The target is a ChrR-like cupin domain-containing protein from Bacillales.

Target sequence: METENKHKLIKWEEMNWEPGIYENTEMSYLYEDEQGRLCFLVKLHPGSFIPMHDHPRREFAYLIKGDLILNENEVMKEGDFLTAGLAESHDVRTENGALLYVFIDYHVIRQRIVEIETTS

Starting nanobody (VHH) binder, numbered sequentially along the chain: QGQLVESGGGLVQPGGSLRLSCADAGDLFRFSILAWYRQAPGKERELVARIGFINVTDYADFVKGRFTISRDNAKSTLYLQMNSLKPEDTAMYYCARIPLGSYSGEFDYWGQGTRVTVSA

Structure prediction before any mutation:
């Protein structure tokens, strides 16, 4: 009664897949807003490897399908949850492929920056 | 890669238009939140416009309706279309980005800027 429901449903068949940052990966963006919240899927094809990387914004990942190996010997299996932030680095590999849901809150807001002595 | 390069600034009369461009030779452009900032002499650097991964935009109150931010991922180029320019828009204009998976958690790069002067 107070507000109109504006929920969004994205059907699997309607998802747009684009090449990801890393070889043998694809990404599908699901949601973004003005506050800097971002949801996307990552499809890792068999044999994918994501080199050691850090997480300047905390990532929240849910493994929908497949399995991943982190840092040589830590196994993430279907249904597992992973979160990683700054200085919480890992590499990622999969032999058989995997599908991840990822959420990141960038907290991108309007900010004033004072650079009195800057040399951009 | 490390360099954003702004262009398209110049001298224009009040009511005129300019289109600013920001080129990125690196491979992080498509995977970044992008923004335009400006800094007038003696003033603080301030957000003009921001555009996200799937083209969600946000504009500072002072420019809404006159400026349009856009991106062309195929050309790795960010644009700012500025219409109905006023003397108050006189400033150095900078582009900036926040890559997905950035190491620092801050805007990775700022360009050198392009000057916009609006005067009779």
């Amino acid at each position: 009664m107070e507000t109109e429901n504006k929920h969004k449903l994205i059907k699997w068949e309607e998802m747009n897949w684009e090449p990801g940052i890393y070889e043998n990966t694809e990404m599908s963006y699901l949601y973004e807003d003005e506050q800097g919240r971002l949801c996307f899927l990552v499809k890792l094809h068999p044999g994918s490897f994501i080199p050691m990387h850090d997480h300047p914004r905390r990532e929240f990942a849910y493994l929908i399908k497949g399995d991943l190996i982190l840092n040589e010997n830590e196994v993430m299996k279907e249904g597992d949850f992973l979160t990683a932030g700054l200085a919480e680095s890992h590499d990622v590999r999969t032999e058989n492929g995997a599908l991840l849901y990822v959420f990141i809150d960038y907290h991108v807001i309007r900010q004033r920056i004072v650079e009195i002595e800057t040399t951009s | 890669q490390g360099q954003l390069v702004e262009s398209g600034g110049g001298l224009v009369q009040p009511g005129g238009s300019l289109r600013l461009s920001c080129a990125d030779a690196g491979d992080l452009f498509r995977f970044s939140i992008l923004a335009w900032y400006r800094q007038a002499p003696g003033k603080e650097r301030e957000l003009v416009a921001r555009i996200g991964f799937i083209n969600v935009t946000d504009y500072a109150d002072f420019v809404k309706g006159r400026f349009t931010i856009s991106r062309d991922n195929a050309k790795s180029t960010l644009y700012l279309q500025m219409n109905s320019l006023k003397p108050e828009d006189t400033a150095m204009y900078y582009c900036a980005r926040i890559p997905l998976g950035s190491y620092s958690g801050e805007f990775d790069y700022w360009g050198q800027g392009t000057r916009v002067t609006v005067s009779a």

Every structure and effect described here comes from computational prediction of the interface, not from measurement.

## Mutant 1: positions 50 and 53

Leucine in place of Arg50 and tyrosine in place of Phe53, both in the binder's CDR2, leave predicted binding about the same. Tyr53 retains the contacts with target Tyr29, Glu32, Leu38 and Tyr106, so its hydroxyl appears tolerated. Leu50 gives up arginine's hydrogen bond to the target's Glu34 backbone and its contact with Val108, and the binder shifts. Neither mutation is kept.

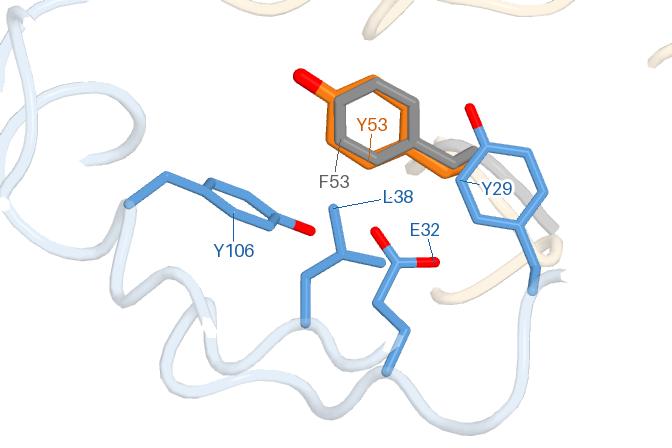
Tyrosine (orange) in place of Phe53 (gray), with target Tyr29, Glu32, Leu38 and Tyr106 in blue. Dashes in these pictures mark polar contacts in a single prediction; the description keeps to bonds found in a majority of the models.

## Mutant 2: position 56

Histidine in place of Val56, in CDR2, is predicted to impair binding. Valine lies against target Glu32, Asp33 and Glu34, whereas the mutant cannot be placed reliably on the target. A larger ring may fit poorly along this stretch, and valine stays.

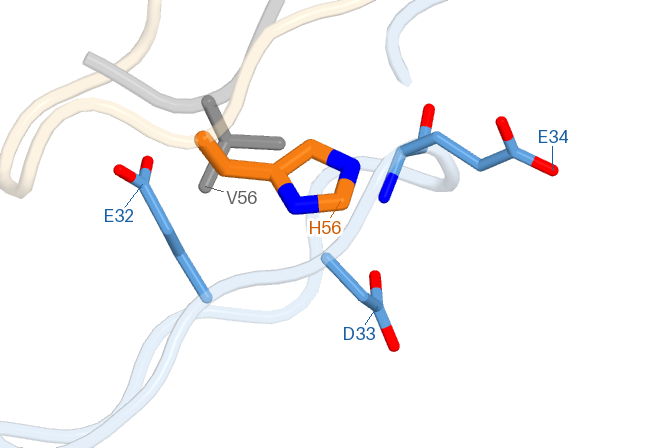
Histidine in place of Val56, with target Glu32, Asp33 and Glu34.

## Mutant 3: position 52

With asparagine in place of Gly52, in CDR2, predicted binding is severely impaired. Glycine only grazes target Glu32, yet the mutant has no dependable modelled arrangement. Glycine, which is retained, may matter because it takes up little room or permits a particular loop shape.

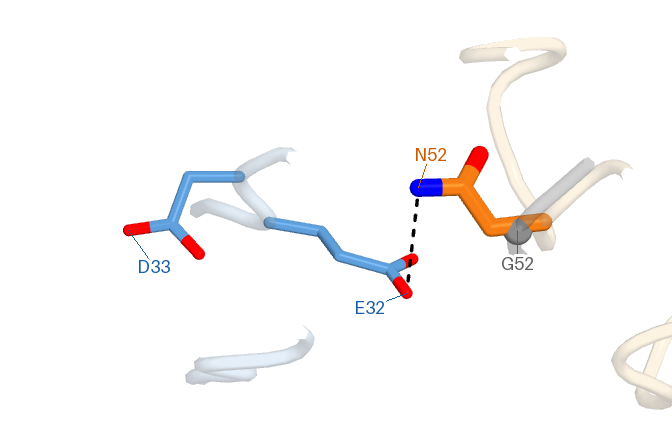
Asparagine in place of Gly52, with target Glu32 and Asp33.

## Mutant 4: positions 50 and 55

Pairing leucine in place of Arg50 with serine in place of Asn55, in CDR2, makes little difference to predicted binding. Position 50 loses its contacts with target Glu34 and Val108, while position 55 goes from a marginal contact with target Glu32 to a backbone hydrogen bond. Binder Arg30 gains a backbone bond to target Tyr29, but binder Tyr59 and Asp61 release target Arg110. Gains and losses may cancel, and the starting sequence remains the best design so far.

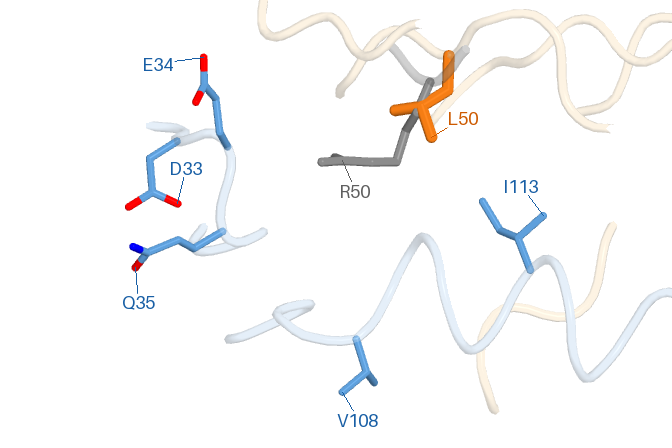
Leucine in place of Arg50, with target residues including Glu34, Val108 and Ile113.

## Mutant 5: positions 31 and 102

Tryptophan in place of Phe31 (CDR1) and phenylalanine in place of Ser102 (CDR3) are together predicted to be roughly neutral. Trp31 covers target Gly20, Ile21 and Met27 as before, adding Pro19 and Tyr29. Phe102 reaches target Ile21 and Tyr22, whereas serine only skims Pro56. Hydrogen bonds lost at binder Arg30 and Tyr59 may offset the broader aromatic contact, and the pair is dropped.

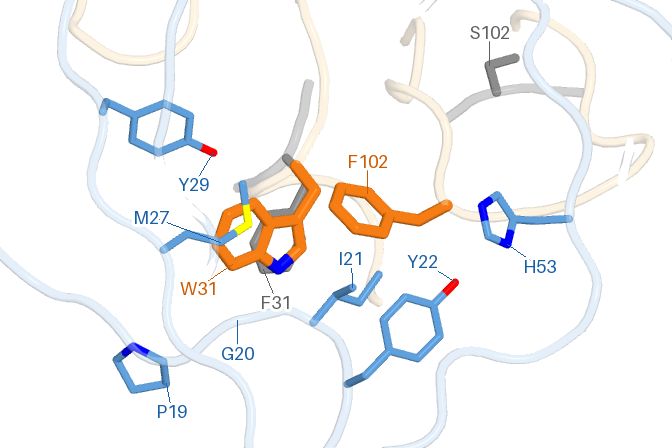
Tryptophan in place of Phe31 and phenylalanine in place of Ser102, with target residues including Ile21, Tyr22, Met27 and Tyr29.

## Mutant 6: position 54

Asparagine in place of Ile54, in CDR2, is predicted to impair binding and is discarded. Isoleucine rests on target Tyr29, Tyr31 and Glu32, with a backbone hydrogen bond to Glu32. The mutant yields no trustworthy complex, but a small polar amide is plausibly a poor match for this partly aromatic surface.

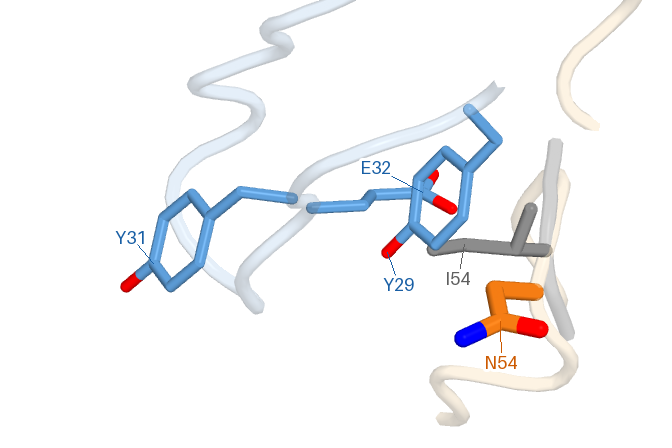
Asparagine in place of Ile54, with target Tyr29, Tyr31 and Glu32.

## Mutant 7: position 30

Lysine in place of Arg30, in CDR1, leaves predicted binding essentially unchanged. Arginine forms a salt bridge with target Glu18 and a hydrogen bond to the Pro19 backbone; lysine keeps the charge but only brushes Glu18. These polar links therefore seem to contribute little. Arg30 stays.

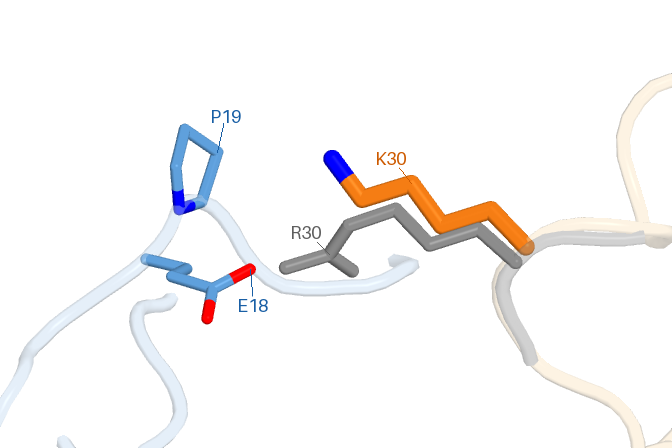
Lysine in place of Arg30, with target Glu18 and Pro19.

## Mutant 8: position 54

Methionine in place of Ile54 is predicted to improve binding. It preserves the contacts with target Tyr29, Tyr31 and Glu32, including the backbone hydrogen bond, and also reaches Leu30. A flexible, unbranched hydrophobic chain may follow this target strand more closely. Elsewhere, binder Leu100 trades target Ile21 and Met27 for Ile104, binder Arg45 meets target Ile116, and binder Ile98 leaves target Tyr106. This mutant becomes the best design so far.

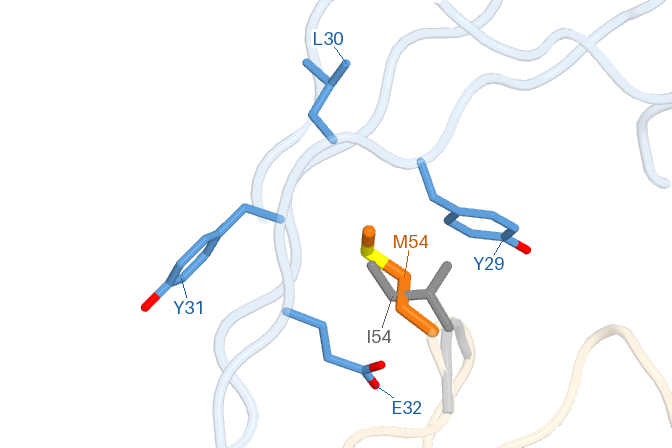
Methionine in place of Ile54, with target Tyr29, Leu30, Tyr31 and Glu32.

## Mutant 9: positions 53 and 100

Combining glycine in place of Phe53 with proline in place of Leu100, in CDR3, is predicted to impair binding greatly. Beforehand, Phe53 contacts target Tyr29, Glu32, Leu38 and Tyr106, and Leu100 contacts target Phe40 and Ile104; afterwards, the binder's placement is uncertain. Both mutations remove hydrophobic bulk and could distort a loop, so their effects cannot be separated. Neither is kept.

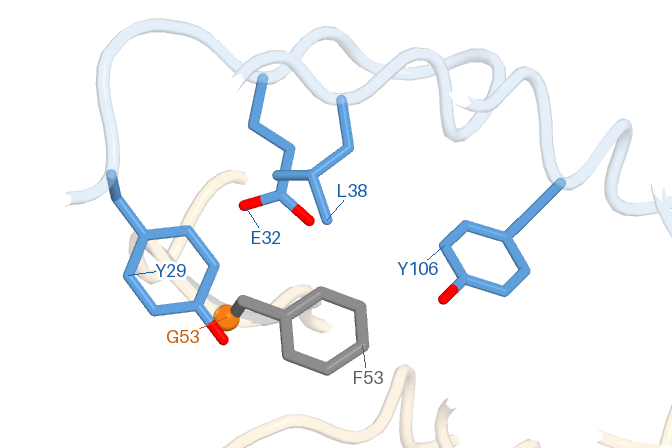
Glycine in place of Phe53, with target Tyr29, Glu32, Leu38 and Tyr106.

## Mutant 10: position 31

Leucine in place of Phe31 impairs predicted binding. The phenyl ring spans target Gly20 and Ile21, but leucine reaches only Ile21, and binder Leu100 swaps target Ile104 for Ile21, Met27 and Tyr106. A flat ring probably covers this target loop better, consistent with the earlier tolerance of tryptophan. Phe31 is retained.

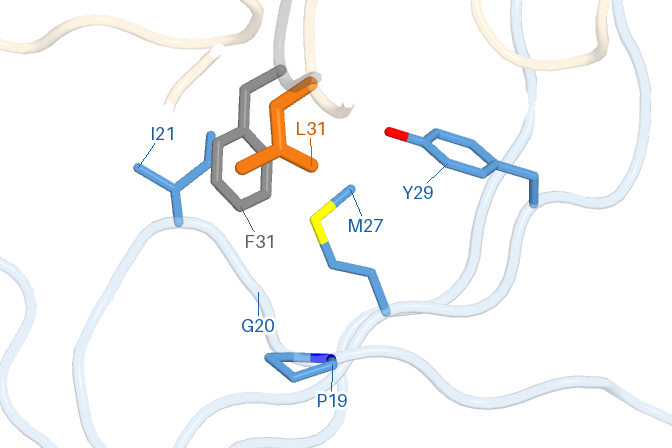
Leucine in place of Phe31, with target Pro19, Gly20, Ile21, Met27 and Tyr29.

## Mutant 11: positions 98 and 102

Two CDR3 mutations, phenylalanine in place of Ile98 and tyrosine in place of Ser102, are predicted to improve binding. Tyr102 keeps serine's contact with target Pro56 and adds a hydrogen bond between its own backbone and that of target Asp54. Ile98 lies at the edge of target Arg57, while Phe98 has no consistent partner on the target. The pair may settle the loop more favorably, although neither mutation can be credited alone. Both join Met54 in the best design so far.

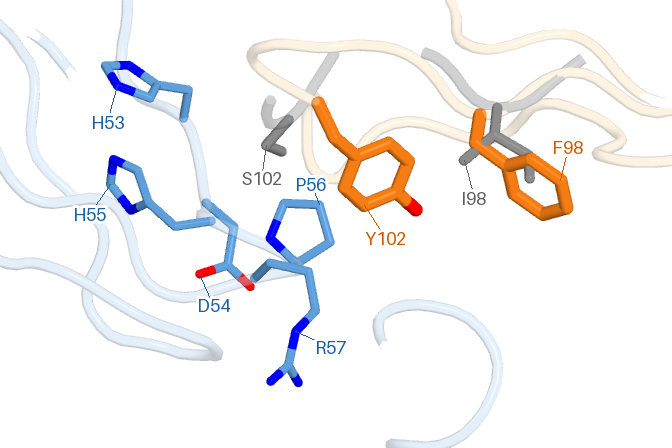
Tyrosine in place of Ser102 and phenylalanine in place of Ile98, with target His53 through Arg57.

## Mutant 12: position 54

Arginine in place of Met54 is predicted to impair binding sharply. Arginine keeps the backbone bond to target Glu32 and adds a hydrogen bond to the Tyr29 backbone, but loses close contact with Leu30, Tyr31 and Glu32. The binder shifts, and its Tyr102 leaves target Pro56. Together with the asparagine result, this suggests that hydrophobic coverage matters more here than length or hydrogen bonding. Met54 stays.

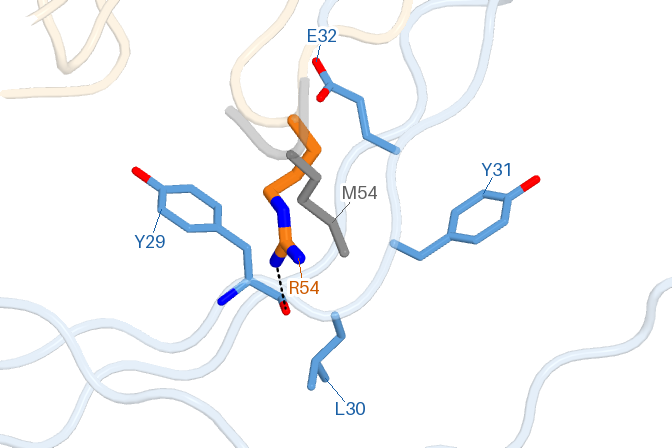
Arginine in place of Met54, with target Tyr29, Leu30, Tyr31 and Glu32.

## Mutant 13: position 50

With tyrosine in place of Arg50, binding is predicted to be impaired. Tyrosine preserves the hydrogen bond to the target's Glu34 backbone, leans on Glu34 and Val108 instead of Tyr106, and removes a positive charge near target Arg110. Binder Leu100 also gains contacts with target Ile21 and Tyr106. These changes do not explain the decline, and arginine is kept.

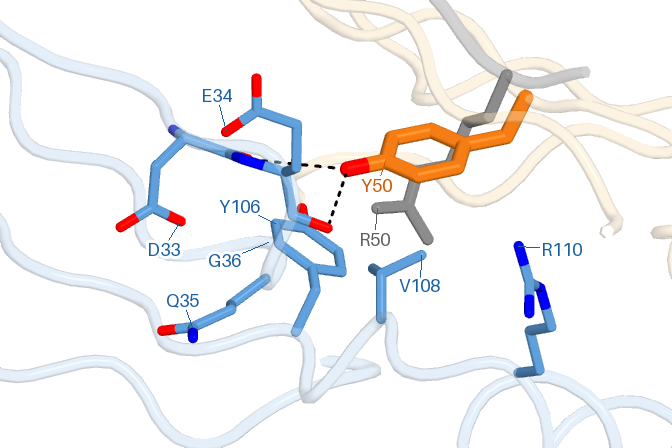
Tyrosine in place of Arg50, with target residues including Glu34, Tyr106, Val108 and Arg110.

## Mutant 14: positions 55 and 102

Lysine in place of Asn55 and arginine in place of Tyr102 have no clear effect on predicted binding. Position 55 remains at the fringe of target Glu32. Arg102 loses the bond to target Asp54 and the contact with Pro56, only skirting Met52, His53 and Asp54. This cautions against attributing the gain in mutant 11 to tyrosine alone. Neither mutation is carried forward.

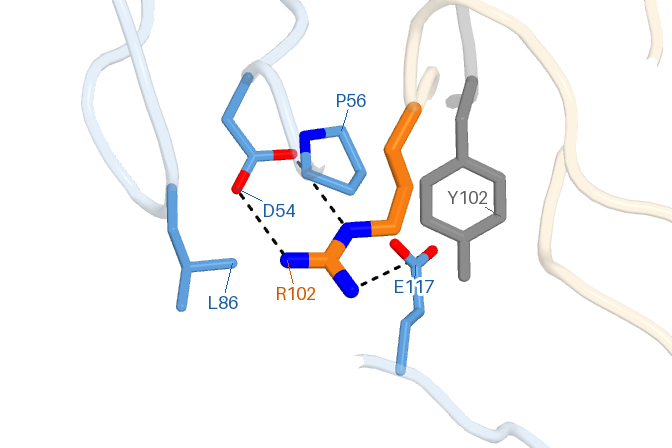
Arginine in place of Tyr102, with target Asp54, Pro56, Leu86 and Glu117.

## Mutant 15: position 52

Asparagine in place of Gly52, now alongside Met54, Phe98 and Tyr102, is predicted to impair binding severely. Glycine makes only glancing contact with target Glu32 and Tyr106, and the mutant again lacks a reliable placement. The repeat supports a local constraint on space or backbone shape, and glycine remains.

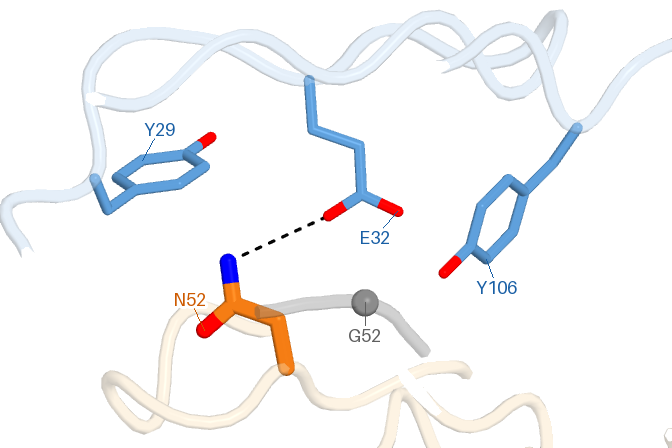
Asparagine in place of Gly52, with target Tyr29, Glu32 and Tyr106.

## Mutant 16: positions 31 and 56

Together, leucine in place of Phe31 and phenylalanine in place of Val56 strongly impair predicted binding. Leu31 holds target Ile21 but loses Gly20 and Met27. Phe56 meets the same target residues as valine, Glu32 through Glu34, while binder Arg50 loses target Tyr106. The decline exceeds that of mutant 10, hinting that bulk at position 56 adds a cost, though the backgrounds differ. Both mutations are discarded.

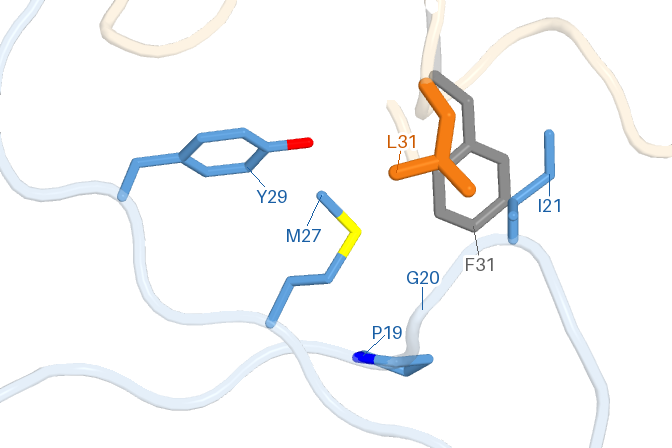
Leucine in place of Phe31, with target residues including Gly20, Ile21 and Met27.

## Mutant 17: position 53

Isoleucine in place of Phe53 is predicted to improve binding. It gives up target Tyr106 but maintains contact with Tyr29 and Leu38 and the backbone hydrogen bond to Glu32. Binder Val56 gains its own backbone bond to target Glu32, suggesting that a more compact hydrophobic side chain lets CDR2 sit better against the strand. Ile53 enters the best design so far.

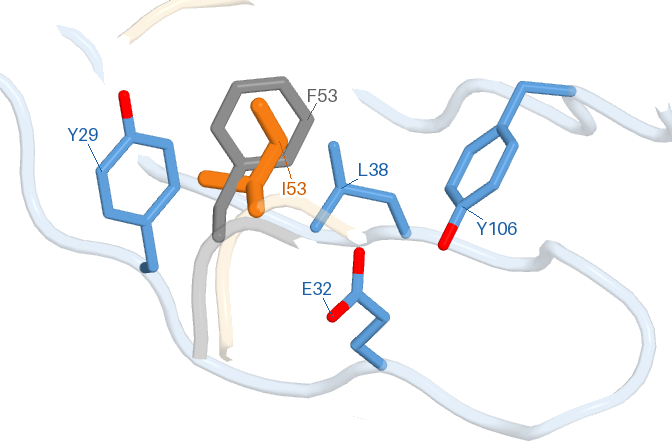
Isoleucine in place of Phe53, with target Tyr29, Glu32, Leu38 and Tyr106.

## Mutant 18: position 31

In the design carrying Ile53, leucine in place of Phe31 is predicted to impair binding. Contact narrows from target Gly20, Ile21 and Met27 to Ile21 alone, again suggesting that this patch suits a broad aromatic face. Phenylalanine is kept.

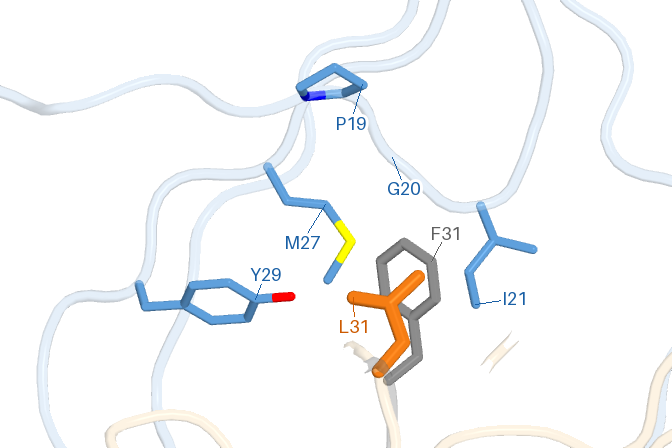
Leucine in place of Phe31, with target Pro19, Gly20, Ile21, Met27 and Tyr29.

## The final design and what the predictions favor

The best design overall is mutant 17: QGQLVESGGGLVQPGGSLRLSCADAGDLFRFSILAWYRQAPGKERELVARIGIMNVTDYADFVKGRFTISRDNAKSTLYLQMNSLKPEDTAMYYCARFPLGYYSGEFDYWGQGTRVTVSA

It carries isoleucine in place of Phe53, methionine in place of Ile54, phenylalanine in place of Ile98 and tyrosine in place of Ser102. Its predicted binding is greatly improved over the start, and its interface is modelled with confidence.

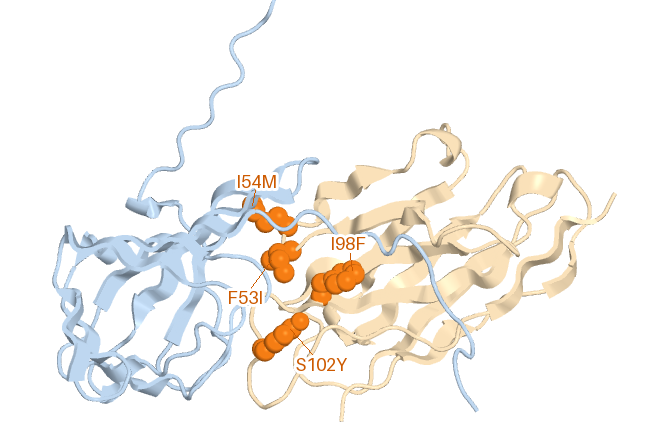
The whole final complex, with the target in pale blue, the binder in pale orange and side chains that differ from the start as orange spheres.

The predictions favor a CDR2 that fits closely along the target strand from Tyr29 to Asp33, with the backbones of binder positions 53, 54 and 56 hydrogen bonding to target Glu32. Among the residues tried, binder position 53 does best with compact, hydrophobic isoleucine against target Tyr29 and Leu38. Binder position 54 favors flexible, hydrophobic methionine, position 52 glycine and position 56 the small valine.

In CDR1, the predictions favor an aromatic ring at position 31 over target Gly20, Ile21 and Met27. In CDR3, Phe98 and Tyr102 are favored as a pair. The final model also places binder Tyr103 against target Ile21, Tyr22 and His53, and binder Asp108 in a salt bridge with target Arg57, though no mutant tests either. Binder positions 30 and 55 appear more permissive.

The predictions argue against asparagine at binder position 52, polar or charged residues at 54, leucine at 31, tyrosine at 50 and probably bulky rings at 56, as well as glycine at 53 combined with proline at 100.